# Reshaping an antibody Fv against a YCII-related protein

A tryptophan, the only one in the site, ends a short strand that also carries a histidine and an aspartate. Around that strand lie leucines, acidic loops and some helical residues. This surface belongs to the target, a YCII-related domain-containing protein from Brevifollis gellanilyticus, whose sequence here may cover just one domain.

Target sequence: MTHEIQIGVKGRILEGDEAGHFILVQNDEENTGGFLILTASDEEMIEGHDAWVEDYKQLEAYFDESHWKIDWRNRTAATS

Starting Fv: VH: QVQLVQSGAEVKKPGASVKVSCKASGYTITNRYISWVRQAPGQGLEWMGVINPFGLTAYAQKLQGRVTMTTDTSTSTAYMELRSLRSDDTAVYYCARFGTGELDVWGQGTTVTVSS VL: DIQMTQSPSSLSASVGDRVTITCRASEDISKQLSWYQQKPGKAPKLLIYAASSLKTGVPSRFSGSGSGTDFTLTISSLQPEDFATYYCQQLYKYTTFGQGTKLEIK

Computed backbone of the complex, before any changes:
Amino acid sequence: MTHEIQIGVKGRILEGDEAGHFILVQNDEENTGGFLILTASDEEMIEGHDAWVEDYKQLEAYFDESHWKIDWRNRTAATS
Amino acid sequence: QVQLVQSGAEVKKPGASVKVSCKASGYTITNRYISWVRQAPGQGLEWMGVINPFGLTAYAQKLQGRVTMTTDTSTSTAYMELRSLRSDDTAVYYCARFGTGELDVWGQGTTVTVSS
Amino acid sequence: DIQMTQSPSSLSASVGDRVTITCRASEDISKQLSWYQQKPGKAPKLLIYAASSLKTGVPSRFSGSGSGTDFTLTISSLQPEDFATYYCQQLYKYTTFGQGTKLEIK
Repeated sequence: MTHEIQIGVKGRILEGDEAGHFILVQNDEENTGGFLILTASDEEMIEGHDAWVEDYKQLEAYFDESHWKIDWRNRTAATS
Repeated sequence: QVQLVQSGAEVKKPGASVKVSCKASGYTITNRYISWVRQAPGQGLEWMGVINPFGLTAYAQKLQGRVTMTTDTSTSTAYMELRSLRSDDTAVYYCARFGTGELDVWGQGTTVTVSS
Repeated sequence: DIQMTQSPSSLSASVGDRVTITCRASEDISKQLSWYQQKPGKAPKLLIYAASSLKTGVPSRFSGSGSGTDFTLTISSLQPEDFATYYCQQLYKYTTFGQGTKLEIK
């Protein structure tokens, strides 16, 4: 299954768990050795939480299990 | 293995300020969102606010104007400063990282007593 | 603000009883609900996250259910060490705690 996950790009969850929330996936290899999955109710990601997965395969599994359809916004240089 | 270790107890007079520190120690998967929660004696848990991975904050409306939350990533330490203290600010103050499973971590608590 | 209302505020039960504590959100919070146990003088301890996921090391007599606005924590067979105060927490929009449920063992 292909999710077209956009690392470092803010998206909007259209379907699945937390539909309507914002999502940002960060490659955090230098710090935690894996990926951080941030979800929040606001675009500035102030009120949210994070999950961690160890590699890209687990990231895809996390997206699949969440039943996510994402609208990836600002596909370049997402800013905080 | 991940711990949040808070600074020690404080006794303050009304009108003063207090700044509580919260240092992450050990290997951590992430310490990305840090929240502060307080609990007055015999009372429930009260969320005070959160600082996100980018240094942006949101505070409980009751505390707007009196609280400042910051982080210092070089020392892996979060700070909460509460100004213009009143006697009803007497509480145990917790830093916490809310999360799933092992990612949910709470500090040991810092007792702040405000009395004349 | 999302209001979280716990019921009951307190209850007494005997060892072996099945205990149910409910939490109601003022708006749909999906499954963004955690349950905490707190004993006097201690920080809260996570029991259940994402409404129904049991934290590793928490006894299987604890379970959670619900989605949307109505959530339940169940202790299937109460033990003496379960004397504590229980809090629900929503993580959907800011964080809000329920007012707590004090569980006393008869």

All structures and binding changes below are a computational model's predictions, not experimental observations. Each round makes one or more swaps in the template, the best design so far, and is compared with it. Antibody residues are marked VH or VL and numbered sequentially along each chain; residues with no chain label belong to the target.

## Round 1: VL Y92I

VL Y92I, in CDR-L3, leaves computed binding about level. The tyrosine packs against the target's His21, whereas isoleucine only grazes His21, Ser41 and Glu47. The ring's contact seems to add little that a smaller hydrophobe cannot supply. The starting design remains the template.

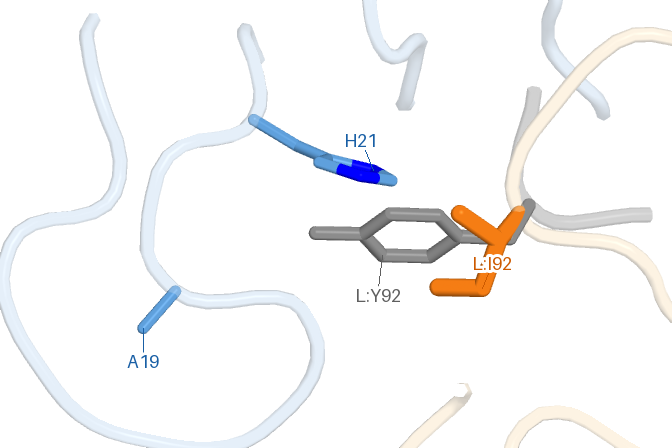
VL Y92I near Ala19 and His21, with the old side chain in gray, the new one in orange and target residues in blue. The close-ups each come from a single predicted structure, whose polar contacts are dashed; the discussion ignores those that don't recur across predictions.

## Round 2: VH R32A

VH R32A, in CDR-H1, is predicted to weaken binding. The arginine forms a salt bridge with Asp28 and lies against Leu36 and Asp50, a good setting for a long chain with a positive tip. Alanine has neither reach nor charge. The variant yields no reliable pose, so its contacts are unknown, and VH Arg32 stays.

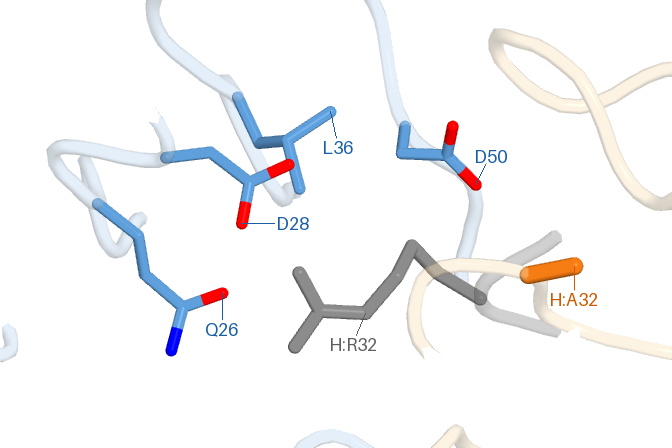
VH R32A laid onto the template's pose, with Gln26, Asp28, Leu36 and Asp50.

## Round 3: VH R32N

With VH R32N, computed binding goes down sharply. Asparagine can form hydrogen bonds, but it is short and neutral, so polarity alone apparently cannot replace arginine between two aspartates. The pose is again uncertain, leaving no explanation for why asparagine fares worse than alanine. The template is unchanged.

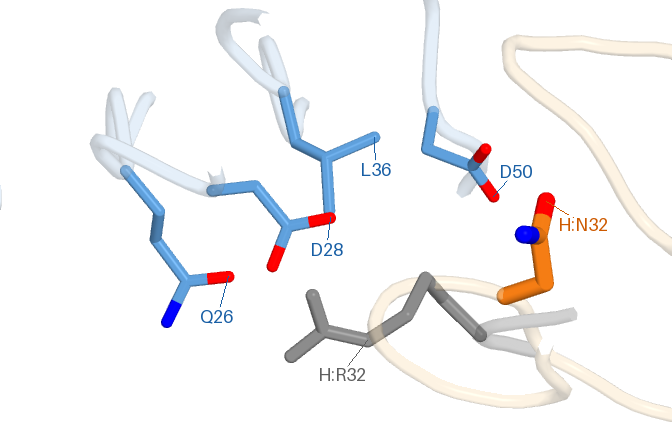
VH R32N overlaid on the template's pose, beside Gln26, Asp28, Leu36 and Asp50.

## Round 4: VH L103D

VH L103D, in CDR-H3, is predicted to stabilize the complex greatly. Leucine packs on Ala51, while aspartate merely brushes Trp52. The larger changes lie elsewhere: VH Thr100 gains a backbone-to-backbone hydrogen bond with Asp50 and a hydrogen bond to Tyr62, and VL Lys31 meets Asp17. Meanwhile VH Tyr33, VH Val50 and VH Asn52 lose their packing on Ile46.

The aspartate probably acts indirectly, letting CDR-H3 settle against the target's strand. This variant becomes the template.

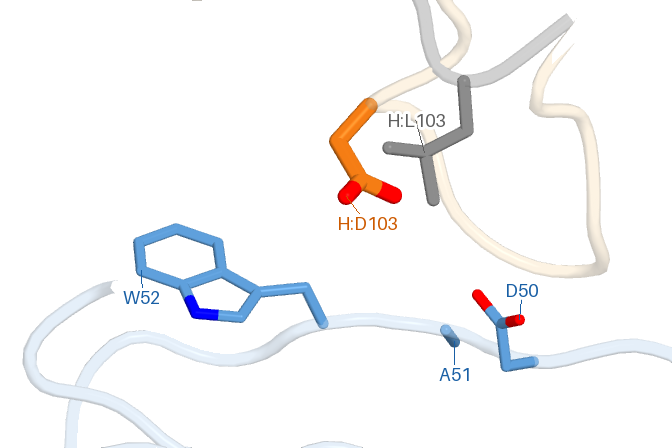
VH L103D beside Asp50, Ala51 and Trp52.

## Round 5: VH Y33W and VH F98D

Together, VH Y33W and VH F98D underperform badly in silico. In the template, Tyr33 of VH CDR-H1 packs on Leu38, Met45, Gly48, His49 and Asp50. It also hydrogen-bonds to the Met45 backbone and, through its own backbone, to Asp50. Phe98 of VH CDR-H3 rests on His49.

Tryptophan may be too bulky for so enclosed a spot, and aspartate trades a ring for a charge near an acidic surface. With no dependable pose and both swaps made at once, neither can be singled out. Both are dropped.

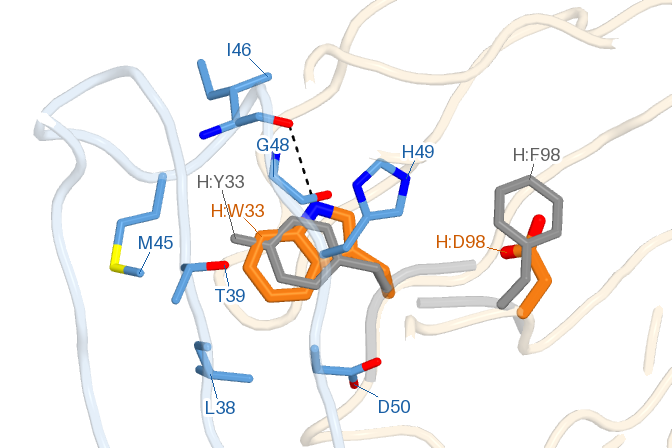
VH Y33W and VH F98D with Leu38, Thr39, Met45, Ile46, Gly48, His49 and Asp50.

## Round 6: VH A58R

VH A58R, in CDR-H2, is inferior by the score. Alanine hardly reaches Ile46, while arginine packs on Glu47 and forms a salt bridge with it. VH Asn52 also regains Ile46. However, VH Phe54 loses Leu38, VL Lys31 loses Asp17 and VL Lys93 loses Glu47. The new charge pair seems to cost more in displaced contacts than it returns, and the template keeps alanine.

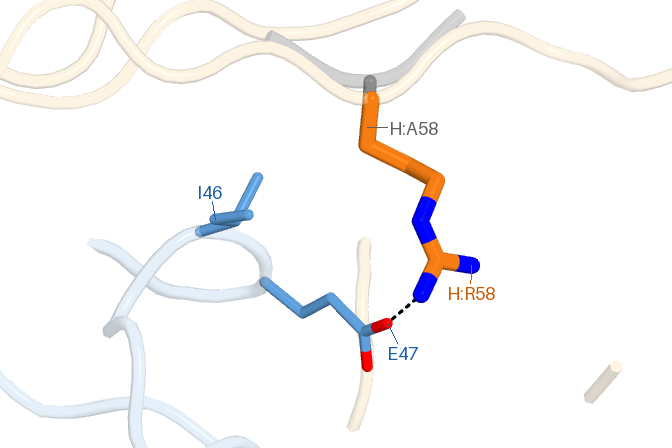
VH A58R next to Ile46 and Glu47.

## Round 7: VH T28L and VH N31T

The CDR-H1 pair VH T28L and VH N31T makes no appreciable difference to predicted binding. VH Thr28 has no stable target contact in this template, and leucine just skims the target's Asn31. VH Asn31 hydrogen-bonds to Asp28, whereas threonine sits loosely near Asp28, Asn31, Leu36 and Asp50. That bond may be dispensable, or the swaps may offset each other. Neither is kept.

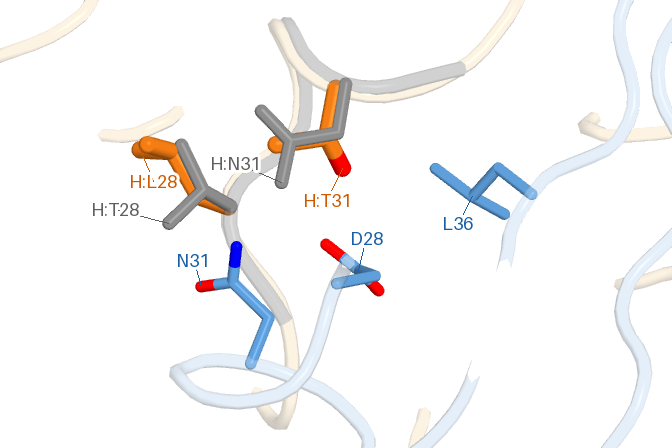
VH N31T and VH T28L near the target's Asp28, Asn31 and Leu36.

## Round 8: VH G26V and VL Q32Y

Combining VH G26V with VL Q32Y is predicted to strengthen binding. In CDR-L1, tyrosine preserves glutamine's hydrogen bond and packing with Glu18, and adds packing on His49. A ring with a hydroxyl suits this pairing of histidine and carboxylate.

VH position 26 makes no lasting target contact as glycine or valine, but neighboring VH Tyr27 gains packing on Asn31 and Thr32, and VH Thr100 gains His49. Packing is lost between VL Lys31 and Asp17, VL Leu91 and His49, and VL Tyr92 and Glu18. Either swap could contribute to the gain, and both enter the template.

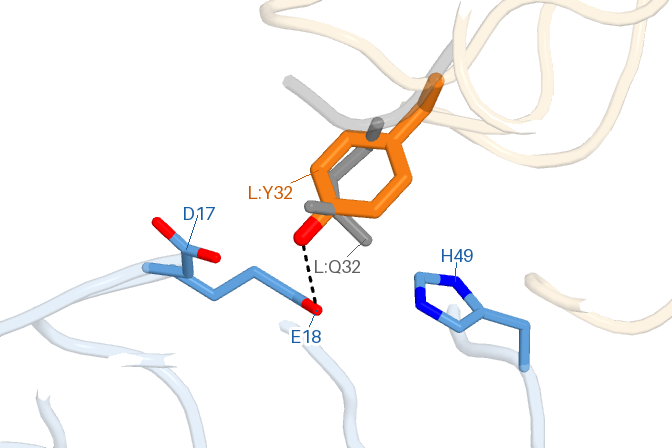
VL Q32Y with Asp17, Glu18 and His49.

## Round 9: VH G101M

Computed binding goes up with VH G101M. Glycine at this CDR-H3 position has no persistent contact with the target, while methionine packs on Ala51 and Tyr62. Its flexible, nonpolar chain suits a methyl group and an aromatic ring, and probably covers surface that glycine leaves unused. The swap is carried forward.

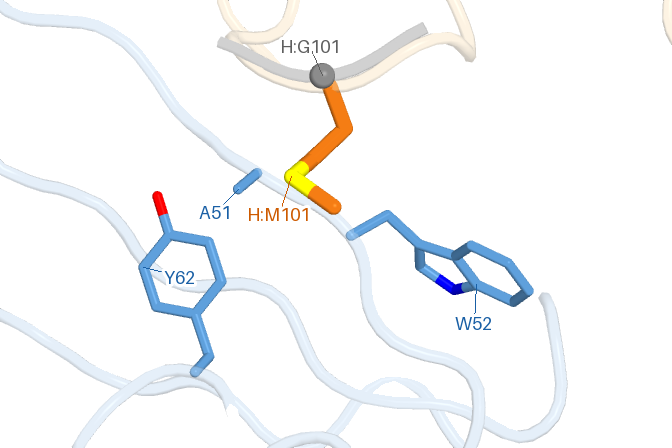
VH G101M among Ala51, Trp52 and Tyr62.

## Round 10: VH T57S

VH T57S, in CDR-H2, is roughly neutral by the score. Threonine and serine both make only glancing contact with Ile46, so the missing methyl group appears to matter little. The template retains threonine.

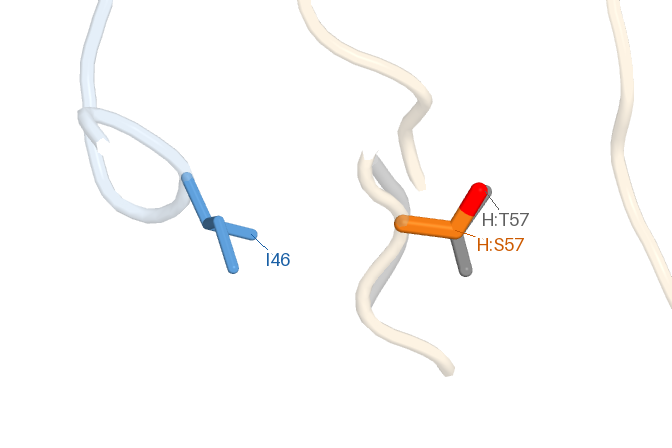
VH T57S near Ile46.

## Round 11: VH L56I

One position earlier, VH L56I performs about as well as the template in silico. Leucine packs on Glu44 and Ile46. Isoleucine keeps only Ile46, but VH Asn52 and VH Ala58 now pack on that residue too. The changes plausibly balance, with either hydrophobe able to cover this loop. Leucine stays.

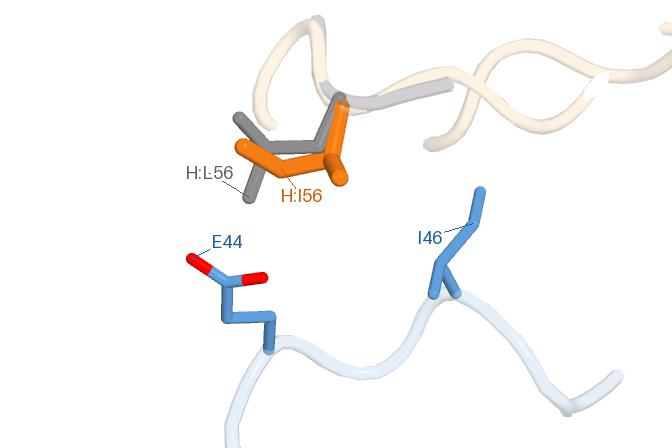
VH L56I beside Glu44 and Ile46.

## Round 12: VH Y27L

VH Y27L, in CDR-H1, is predicted to destabilize the complex severely. Tyrosine lies across the target's helical Asn31 and Thr32, while leucine contacts only Thr32. The backbone hydrogen bond that VH Thr28 now makes to Asn31 also disappears. The broad ring likely both covers the helix and positions the adjoining antibody backbone. The swap is discarded.

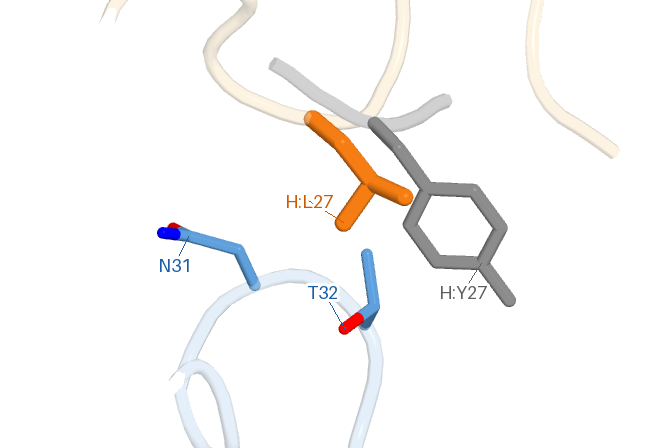
VH Y27L with the target's Asn31 and Thr32.

## Round 13: VL L91T

VL L91T, in CDR-L3, underperforms in silico. Both residues hydrogen-bond to His49 through their backbone, so the direct contact survives. Across the Fv, though, VH Met101 loses its packing on Ala51 and Tyr62. Leucine may support CDR-H3 in a way that the smaller, more polar threonine cannot. The template is unchanged.

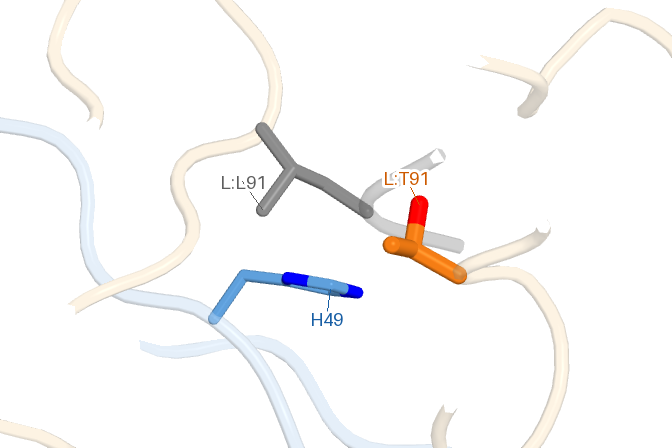
VL L91T next to His49.

## Round 14: VH D103S

VH D103S is predicted to weaken binding. Aspartate's light touch on Trp52 gives way to an equally light one on Asp50. More tellingly, VH Thr100 loses its hydrogen bonds with the Asp50 backbone and Tyr62, and VH Tyr27 loses Asn31.

New contacts from VH Asn52 to Ile46, VL Tyr32 to the Glu18 backbone and VL Leu91 to His49 do not make up the difference. A small polar residue seems insufficient to hold the loop in place, and aspartate stays.

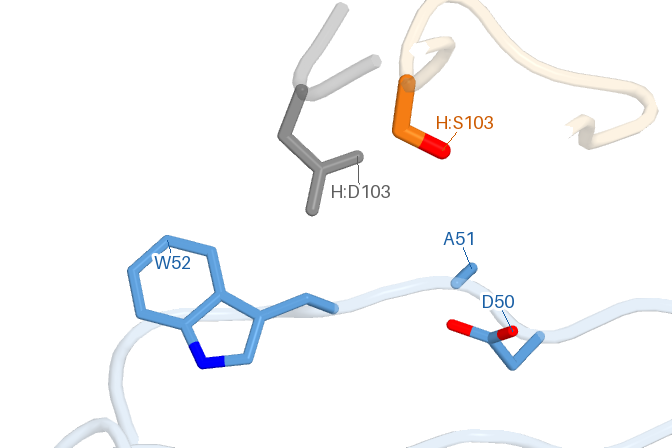
VH D103S near Asp50, Ala51 and Trp52.

## Round 15: VH Y27S and VL Y32G

Computed binding goes down steeply when VH Y27S is paired with VL Y32G. Neither replacement holds a contact with the target, so the ring on Asn31 and Thr32 and the ring on Glu18 and His49 are both gone.

VH Thr28 exchanges its backbone hydrogen bond to Asn31 for packing, VH Asn31 loses Leu36, and VL Lys31 loses a salt bridge with Asp17. Round 12 suggests that removing VH Tyr27 could be costly by itself, but the share due to each swap is unresolved. Neither is adopted.

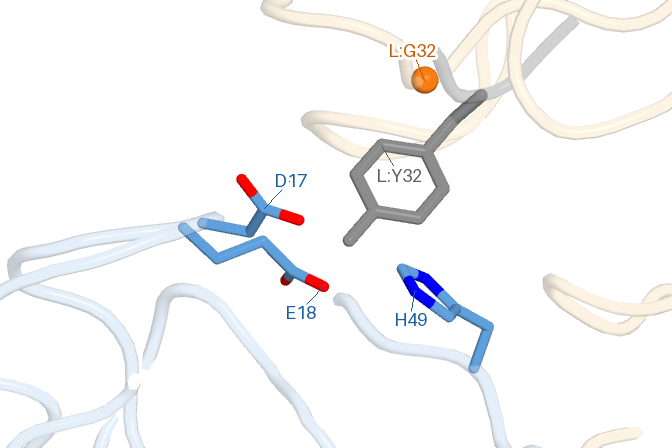
VL Y32G with Asp17, Glu18 and His49.

## Round 16: VH D103L

VH D103L, which restores the starting residue, is inferior by the score. Aspartate's slight contact with Trp52 vanishes, and leucine finds no stable partner on the target. As with serine, VH Thr100 loses its hydrogen bond to Tyr62. That bond accompanies aspartate but neither alternative, supporting an indirect role in arranging CDR-H3. The template keeps aspartate.

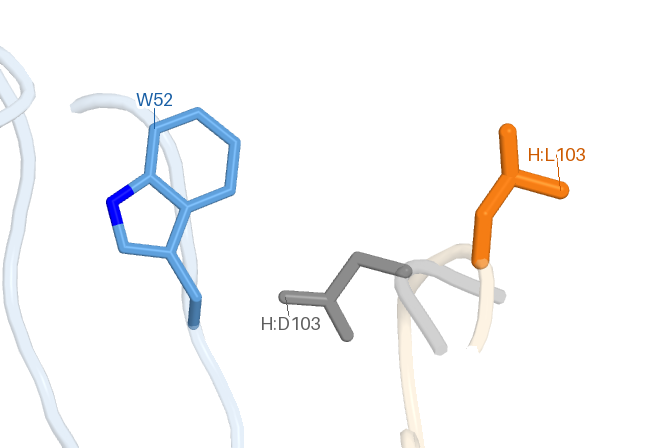
VH D103L near Trp52.

## Round 17: VH T28S and VH N52W

VH T28S with VH N52W is predicted to destabilize the complex greatly. In the template, VH Thr28 bonds to Asn31 through its backbone, which serine could in principle also do. Asn52 of VH CDR-H2 hydrogen-bonds to the backbone of Glu44 and Met45, a task suited to a compact amide. Tryptophan's bulk is the likelier problem, but the variant has no trustworthy pose and the swaps are not tested separately. Both are dropped.

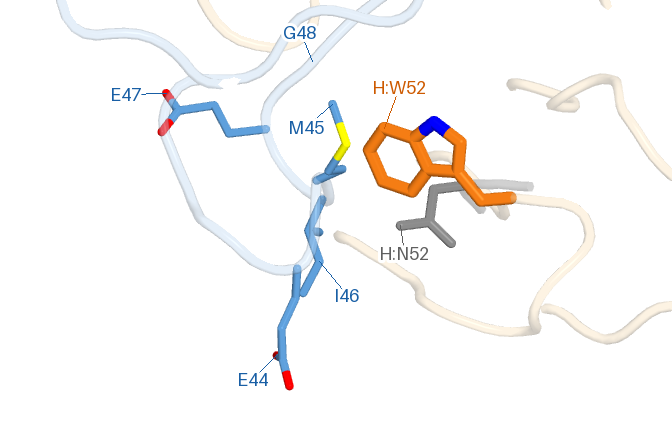
VH N52W laid onto the template's pose, with Glu44, Met45, Ile46, Glu47 and Gly48.

## The final design

The best design overall is the template from round 9, carrying VH G26V, VH G101M, VH L103D and VL Q32Y. It is far superior to the start by the score, and its interface is predicted with confidence.

Final Fv: VH: QVQLVQSGAEVKKPGASVKVSCKASVYTITNRYISWVRQAPGQGLEWMGVINPFGLTAYAQKLQGRVTMTTDTSTSTAYMELRSLRSDDTAVYYCARFGTMEDDVWGQGTTVTVSS VL: DIQMTQSPSSLSASVGDRVTITCRASEDISKYLSWYQQKPGKAPKLLIYAASSLKTGVPSRFSGSGSGTDFTLTISSLQPEDFATYYCQQLYKYTTFGQGTKLEIK

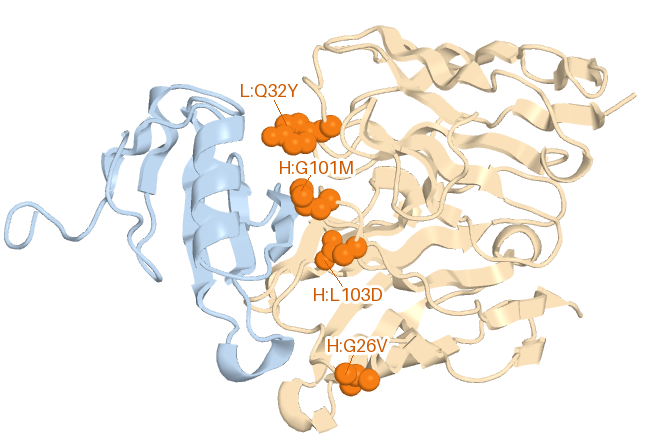
The whole final complex, with the target in pale blue, the binder in pale orange and side chains that differ from the start as orange spheres.

## What this target wants

The predictions favor a binder that closely follows the strand from Gly48 to Trp52. VH Tyr33 packs along it and against Leu38 and Met45, VH Thr100 hydrogen-bonds to the Asp50 backbone and Tyr62, and VH Met101 supplies a nonpolar chain for Ala51 and Tyr62. Aspartate at VH 103 and leucine at VL 91 appear to support that arrangement indirectly.

Around this center, the favored design has an aromatic ring at VH 27 for Asn31 and Thr32, and a long positive side chain at VH 32, which ends up salt-bridged to Asp50. A small amide at VH 52 meets the backbone of Glu44 and Met45, and hydrophobes at VH 54 and VH 56 cover Leu24, Leu38 and Ile46. Tyrosine at VL 32 spans Glu18 and His49, though its benefit is seen only alongside VH Val26. VL 92, VH 56 and VH 57 tolerate the substitutions tried.

The predictions argue against shrinking VH Tyr27, VH Arg32 or VL Leu91, and against replacing VH Asp103 with serine or leucine. Tryptophan at VH 33 or VH 52 is suspect, although each is tried only in a pair. Even on this acidic surface, an added salt bridge such as that from VH Arg58 can lower computed binding when existing contacts are lost with it.